Tuning a helical minibinder against the NTR domain of venom factor

A phenylalanine near the end of the target chain, next to an isoleucine, gave this binding site its most distinctive feature: a hydrophobic patch at the tip of a largely polar stretch of helix. The target was the NTR domain of venom factor from Crotalus adamanteus, and the binder was a 63-residue miniprotein with two helices. Every structure and outcome described here was computed, and none rests on a binding measurement.

Target sequence: CSLLNQQKKIDLQLRIQKACEPNVDYVYKAKLLRIEEKDASDIYVMDVLEVIKGGTDRNPQAKPRQYVSQRKCQEALNLKVNNDYLIWGLSSDLWHKKDEISYLITRNTWIERWPNEDECQDEEFQNLCNDFTQLSNTLTIFGC

Starting binder: NNDAGLSPAQRKRRRFDRYLIRKSKRYIRKFQRLIRAGSPDAARYRRLTRRLQRFIRSLRAQQ

Co-folded model of the target and the binder:
């Protein structure tokens, strides 16, 4: 769990470079709708707000997607309902059950909190918000 | 051209923003040529052009 959240010292160029690595299957802006706790795992139900990079999941916005994590990672992930996240991962982390697609949260999954509109007005978050918007614009307009 | 007084990190970011502006302008020119040539996708190219123009303005406003 220790490498799931890395925020300092990463500039826009590096985020673009990493998001565009060939093995990265998807890049989304997603809102956490709810957390469903199971015996050994947590299910994070995400609403995909923007498809920044599409891949194996052909229609990720059709309905909320389940992101499954080990319970032991709950504190390190520290995900909160109604927060938005920049999230990306590998195709090997997707799995199909009949008509549903689930996503595994692994050491290869990238998750960063996307500040809300009010926070983006604050000097503390302005640069991060600009970086995320520019990442989205760069990938959706130019591709990788 | 106000690079004076900027840190090395600020200069690096400014160069990258300029690169994105140049790339955006190249794409706008390409789309405008396709529109003038009568492309069946002209409406899509007009929308992308407006989006790129907004992107350029955003990049310039950041320093």
């Amino acid at each position: 769990c220790s490498l799931l959240n890395q925020q300092k010292k990463i500039d826009l160029q590096l985020r673009i470079q990493k998001a565009c690595e060939p093995n990265v299957d998807y890049v989304y802006k997603a809102k956490l709708l709810r957390i469903e706790e199971k015996d050994a795992s947590d299910i994070y139900v995400m609403d995909v707000l923007e498809v920044i990079k599409g891949g194996t999941d052909r229609n990720p916005q059709a309905k909320p997607r389940q992101y499954v994590s080990q319970r032991k990672c709950q504190e390190a992930l520290n995900l909160k309902v109604n927060n938005d996240y920049l999230i990306w991962g590998l195709s090997s982390d997707l799995w199909h059950k009949k008509d549903e697609i689930s996503y595994l949260i692994t050491r290869n999954t990238w998750i960063e909190r996307w500040p809300n509109e009010d926070e983006c007005q604050d000097e503390e978050f302005q640069n991060l918000c600009n970086d995320f918007t520019q990442l989205s614009n760069t990938l959706t307009i130019f591709g990788c | 051209n106000n690079d004076a007084g900027l840190s090395p990190a600020q200069r690096k970011r400014r160069r990258f923003d300029r690169y994105l502006i140049r790339k955006s302008k190249r794409y706008i020119r390409k789309f405008q040529r396709l529109i003038r040539a009568g492309s069946p996708d002209a409406a899509r190219y007009r929308r992308l052009t407006r989006r790129l123009q907004r992107f350029i303005r955003s990049l310039r406003a950041q320093q």

In the starting model, the binder's first helix laid Lys23 and Tyr27 against target Phe142. Earlier in that helix, Lys12, Arg13 and Phe16 met a patch formed by target Leu12, Gln13 and Ile16, with Arg13 also reaching target Asp131 and Gln134. On the binder's second helix, Arg51, Leu52, Phe55, Leu59 and Gln62 lined the target from Asn130 to Phe142. Each round mutated the current lead, initially this starting design.

1. Mutating serine 24 to isoleucine and tyrosine 27 to valine gave a design predicted to bind far worse. Binder Tyr27 had rested against target Phe142, which Ser24 only grazed. The mutant could not be placed reliably, so its contacts were unknown. Losing an aromatic partner for Phe142 was a plausible cause, as was adding beta-branched residues, which tend to suit helices poorly.

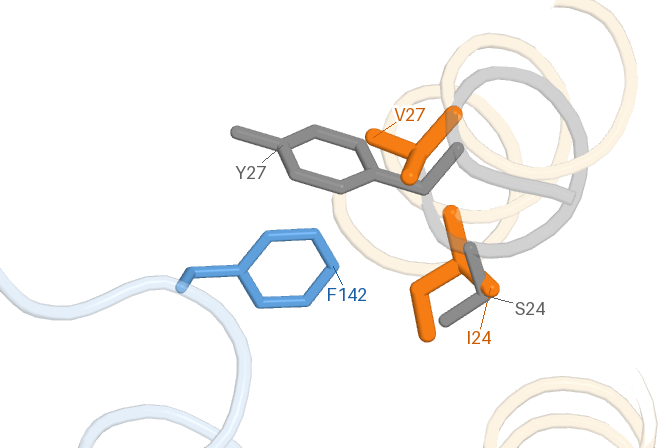
Tyrosine 27 to valine and serine 24 to isoleucine near target Phe142, with old side chains in gray, new ones in orange and the target residue in blue. These views use one predicted model apiece and draw its polar contacts as dashes; the text follows the consensus of the predictions, so the two can differ.

2. Changing phenylalanine 16 to leucine and aspartate 17 to isoleucine left predicted binding about the same, and the lead was kept. Binder Leu16 still touched target Leu12 and Gln13 but no longer reached Ile16, while position 17 lost its faint contact with target Gln134. Elsewhere, binder Arg13 and Phe55 let go of Gln134 as Arg51 and Phe55 gained contacts at target Thr140 and Ile141, respectively. These gains and losses may have cancelled.

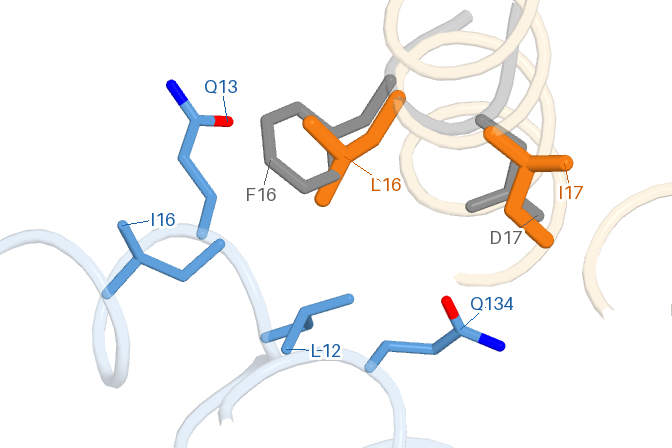
Phenylalanine 16 to leucine and aspartate 17 to isoleucine, with target Leu12, Gln13, Ile16 and Gln134.

3. With phenylalanine 16 to serine and glutamine 62 to asparagine, predicted binding was far worse. No dependable model of the complex emerged. A small, polar serine probably could not cover target Leu12 and Ile16 as the ring had, and the shorter asparagine may have fallen short of target Gln134, the hydrogen-bond partner of binder Gln62.

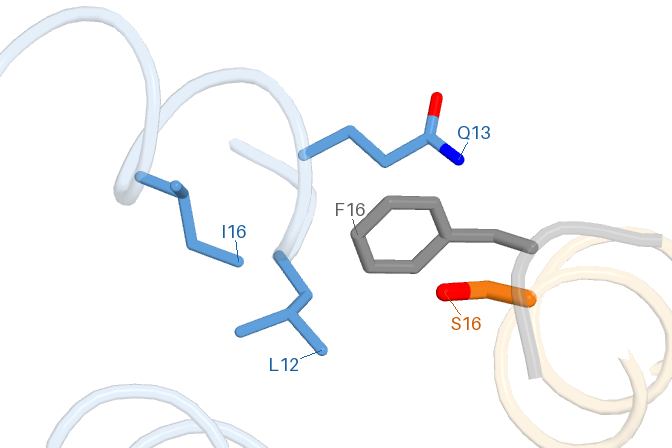
Phenylalanine 16 to serine, with target Leu12, Gln13 and Ile16.

4. Arginine 13 to asparagine, paired with phenylalanine 16 to isoleucine, was also predicted to bind far worse. Binder Arg13 had leaned on target Leu12, formed a salt bridge with Asp131 and hydrogen-bonded to Gln134. Asparagine lacks the length and charge for that role, but with the binder's placement uncertain and Phe16 also changed, neither mutation could be singled out.

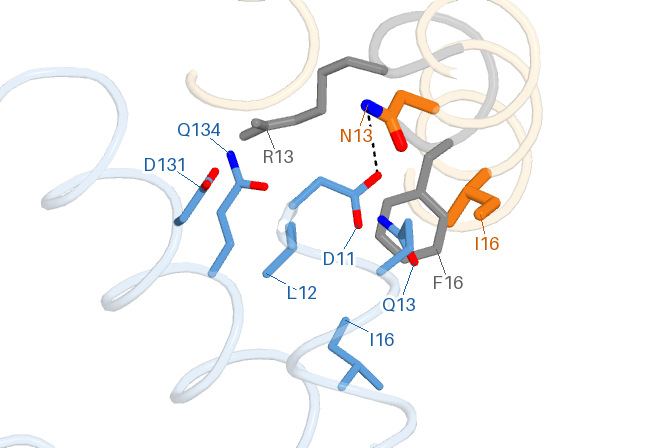
Arginine 13 to asparagine and phenylalanine 16 to isoleucine, with target residues including Leu12, Ile16, Asp131 and Gln134.

5. The mutations arginine 13 to histidine and lysine 23 to tryptophan made predicted binding far worse. Again the binder found no convincing position. Histidine, short and mostly neutral, was unlikely to preserve the salt bridge to target Asp131, and a bulky tryptophan may not have fitted where the flexible lysine had lain along target Phe142.

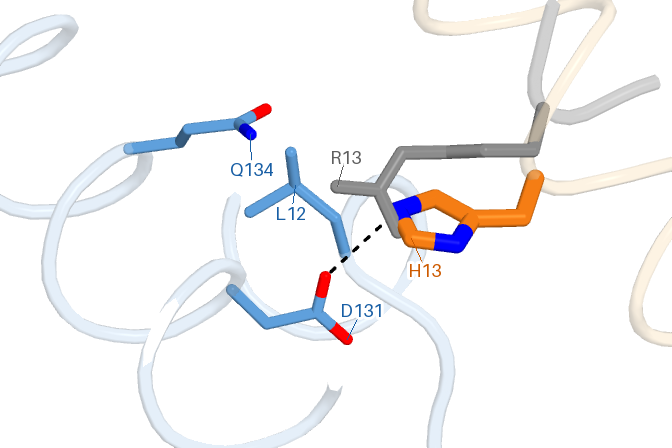
Arginine 13 to histidine, with target Leu12, Asp131 and Gln134.

6. When arginine 13 to histidine came with phenylalanine 16 to tyrosine, the design was predicted to bind worse. Binder Tyr16 kept the ring's contacts with target Leu12, Gln13 and Ile16. Binder His13 offered Asp131 a hydrogen bond in place of the salt bridge and lost touch with target Leu12 and Gln134, which suggested that the cost lay mainly at position 13.

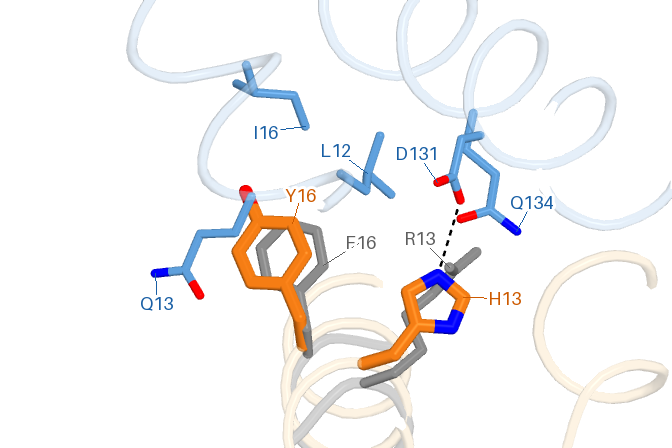
Phenylalanine 16 to tyrosine and arginine 13 to histidine, with target Leu12, Gln13, Ile16, Asp131 and Gln134.

7. A design carrying leucine 48 to tyrosine and serine 58 to threonine was predicted to bind better and became the current lead. On the binder's second helix, Leu48 had made no lasting contact, whereas Tyr48 reached target Ile141. Binder Phe31 joined it there, and Arg51 moved its hydrogen bond from target Thr140 to Ser136. Position 58 had no steady contact before or after, so fuller burial of Ile141 seemed the likelier explanation, though the mutations were not tested separately.

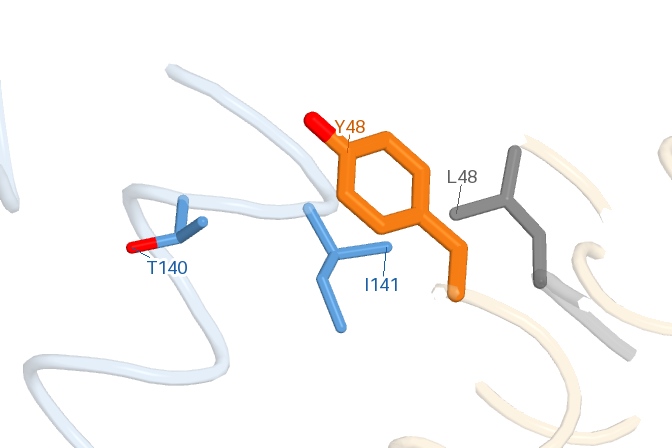
Leucine 48 to tyrosine, with target Thr140 and Ile141.

8. The single mutation tyrosine 48 to tryptophan was predicted to bind better and was carried forward. Both rings lay against target Ile141. The broader indole may have covered it more fully, but the unchanged contacts did not explain the gain.

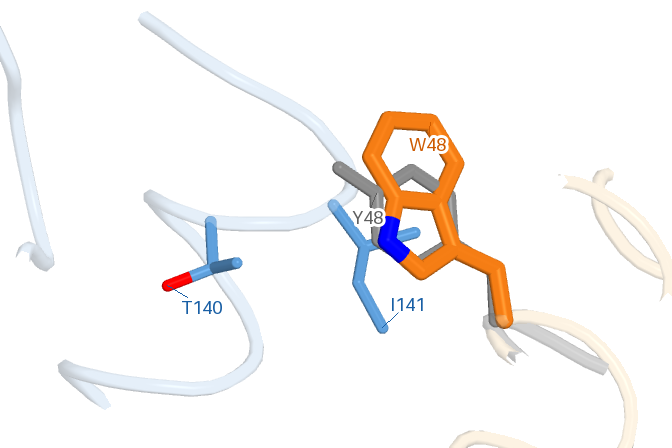
Tyrosine 48 to tryptophan, with target Thr140 and Ile141.

9. Mutating tryptophan 48 to aspartate made predicted binding far worse. Binder Asp48 had no stable hold on the target, Phe31 came away from target Ile141, and Arg51 switched its hydrogen bond from target Ser136 back to Thr140. A short, charged side chain was apparently a poor cover for the hydrophobic isoleucine.

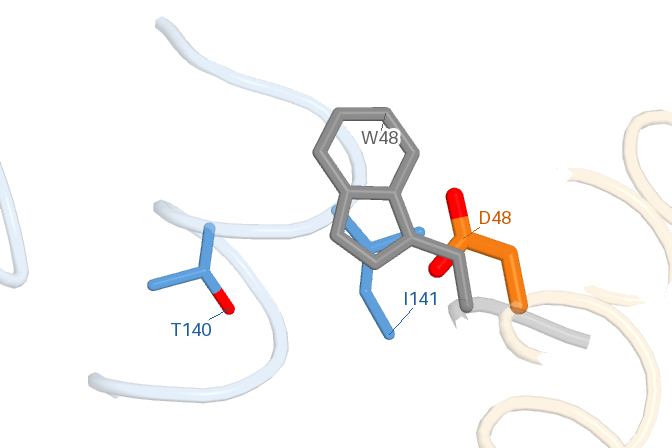
Tryptophan 48 to aspartate, with target Thr140 and Ile141.

10. Phenylalanine 16 to leucine together with leucine 52 to alanine was predicted to bind far worse. Binder Leu16 again missed target Ile16. Binder Leu52 had spanned target Ile141 and Phe142, but alanine touched only Ile141. Although binder Ser24 and Phe55 picked up contact with Phe142, Phe31 and Trp48 lost Ile141. Since Leu16 had been tolerated in round 2, with a different companion mutation, shrinking residue 52 was the more probable cause.

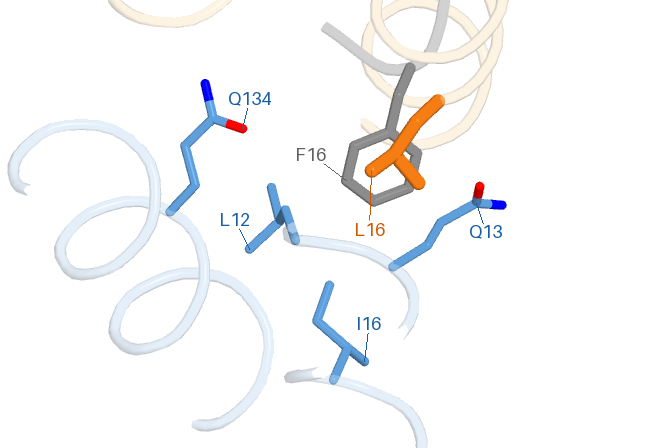
Phenylalanine 16 to leucine, with target Leu12, Gln13, Ile16 and Gln134.

11. After arginine 13 to threonine and tyrosine 27 to phenylalanine, the design was predicted to bind far worse. Binder Phe27 stayed against target Phe142, but Thr13 lost the salt bridge to target Asp131 and merely brushed Asp11 and Gln13. Binder Phe16 also slipped off target Leu12, and Arg51 left target Ser136 and Thr140. The pattern pointed to the arginine as an anchor.

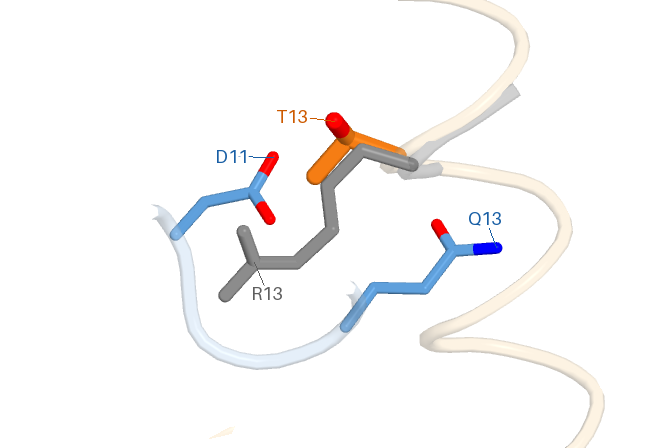
Arginine 13 to threonine near target Asp11 and Gln13, with the old binder laid onto the new pose.

12. Tryptophan 48 to asparagine gave far worse predicted binding. Like aspartate, binder Asn48 failed to engage the target, and Phe31 again lost target Ile141. Binder Arg51 traded hydrogen bonds with target Ser136 and Asn137 for bonds to Thr140. Because asparagine is neutral, the shared problem was probably the missing hydrophobic bulk more than charge.

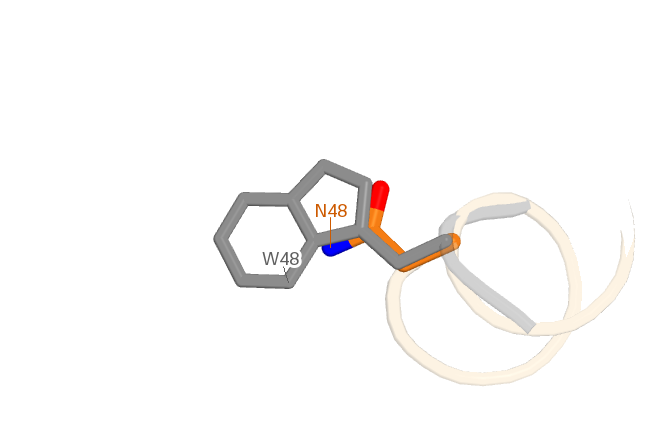
Tryptophan 48 to asparagine, with the old binder overlaid on the new pose and no target residue near enough to draw.

13. Combining tyrosine 27 to phenylalanine with arginine 51 to leucine yielded a design predicted to bind slightly worse. Binder Phe27 retained target Phe142, and Leu51 sat against target Asn137 and Ile141 without arginine's hydrogen bonds. The binder shifted, and its Arg13 paired with target Asp11 instead of Asp131, perhaps softening the loss. This mild result also hinted that Phe27 had not been the main trouble in round 11.

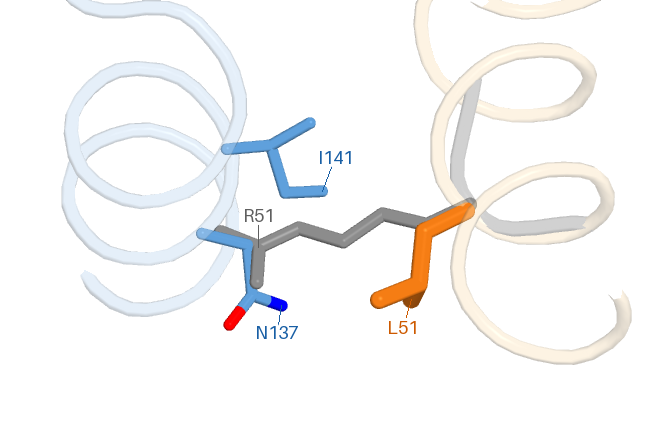
Arginine 51 to leucine near target Asn137 and Ile141, with the old binder superimposed on the new pose.

14. Predicted binding was far worse with lysine 12 to histidine and glutamine 62 to histidine. In the current lead, binder Lys12 formed a salt bridge with target Asp11; His12 hydrogen-bonded to target Gln13 instead. Binder His62 kept a hydrogen bond to target Asn130 but lost the one to Gln134. Further away, binder Phe31 and Arg51 parted from target Ile141 and Ser136, respectively. The lost charge pair may have mattered, but its share could not be separated.

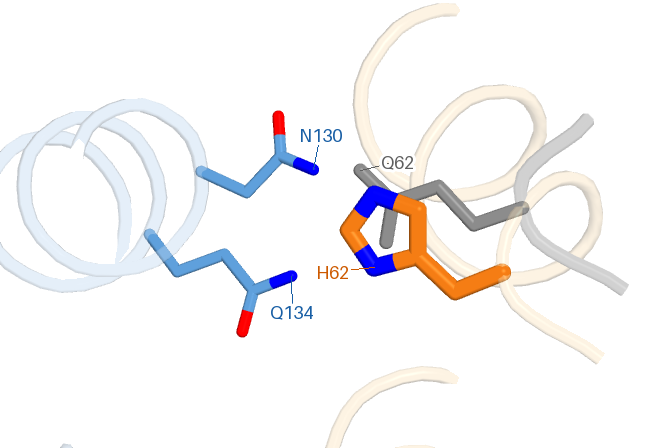
Glutamine 62 to histidine, with target Asn130 and Gln134.

15. Aspartate 17 to asparagine, along with tryptophan 48 to tyrosine, was predicted to bind slightly better, making this the current lead. Binder Tyr48 held target Ile141, Asn17 only skimmed target Gln134 as aspartate had, and Gln62 lost its hydrogen bond to target Asn130. These contacts did not account for the gain. As tyrosine had trailed tryptophan in round 8, removing a negative charge near an acidic target surface may have made up the difference.

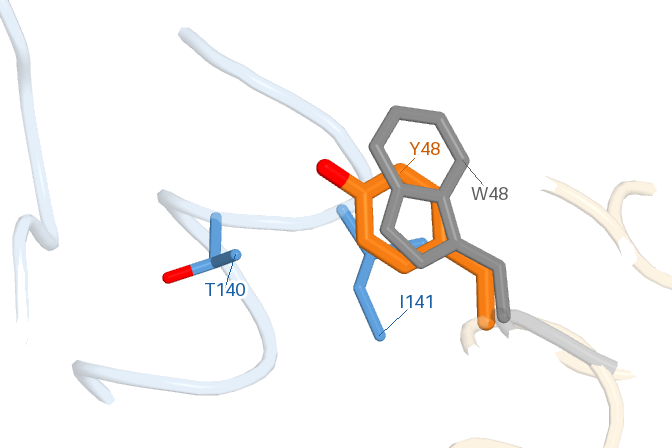
Tryptophan 48 to tyrosine, with target Thr140 and Ile141.

16. With arginine 14 to histidine and phenylalanine 55 to methionine, the design was predicted to bind far better and took over as lead. Binder position 14 made no persistent target contact in either form. Met55 kept the ring's contacts with target Gln134 and Asn137 and also reached Phe142. Binder Thr58 settled against target Asn130, while Gln62 lost its hydrogen bond to Gln134. Flexible methionine plausibly fitted along the target helix better than a rigid ring, although a contribution from His14 could not be excluded.

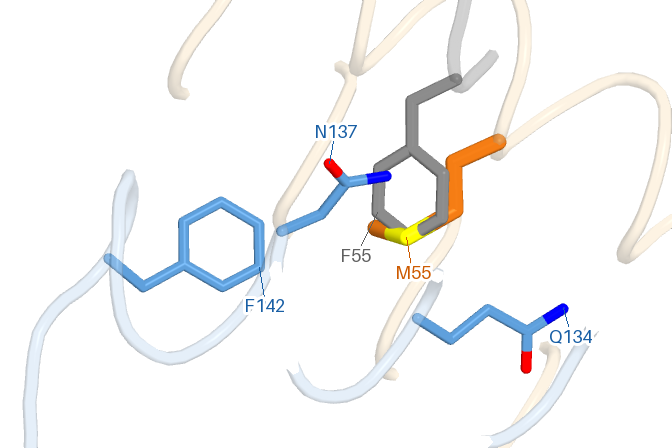
Phenylalanine 55 to methionine, with target Gln134, Asn137 and Phe142.

The design from round 16 was the best overall, predicted to bind far better than the start and modelled with a confident interface. It carried arginine 14 to histidine, aspartate 17 to asparagine, leucine 48 to tyrosine, phenylalanine 55 to methionine and serine 58 to threonine.

Final binder: NNDAGLSPAQRKRHRFNRYLIRKSKRYIRKFQRLIRAGSPDAARYRRYTRRLQRMIRTLRAQQ

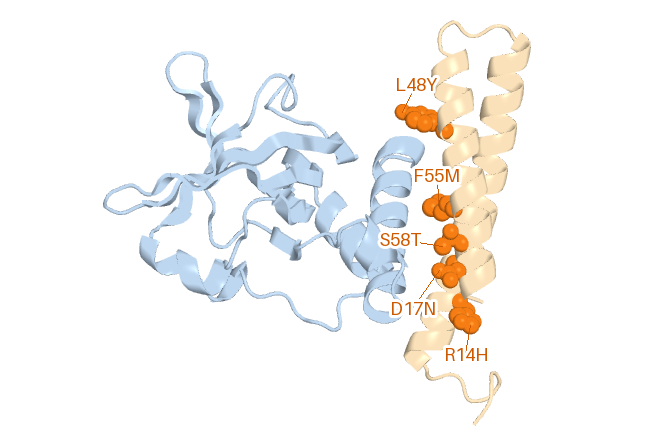
The whole final complex, with the target in pale blue, the binder in pale orange and side chains that differ from the start as orange spheres.

Taken together, the predictions favored a binder that enclosed target Ile141 and Phe142 in hydrophobic side chains. That meant tyrosine or tryptophan at binder position 48, rings at 27 and 31, leucine at 52 and methionine at 55, with the chain of Lys23 alongside. Binder Arg51 bordered this patch with hydrogen bonds to target Ser136 and Asn137. At the other end of the site, the predictions favored long, positive side chains at binder positions 12 and 13, facing target Asp11 and Asp131, and a sizeable hydrophobic residue at 16 over target Leu12 and Ile16.

The clearest thing to avoid was a short polar or acidic residue at binder position 48, the only position mutated on its own. On the less direct evidence of paired mutations, the predictions also disfavored replacing binder Arg13, removing the charge at 12, or putting small side chains at 16, 27 or 52.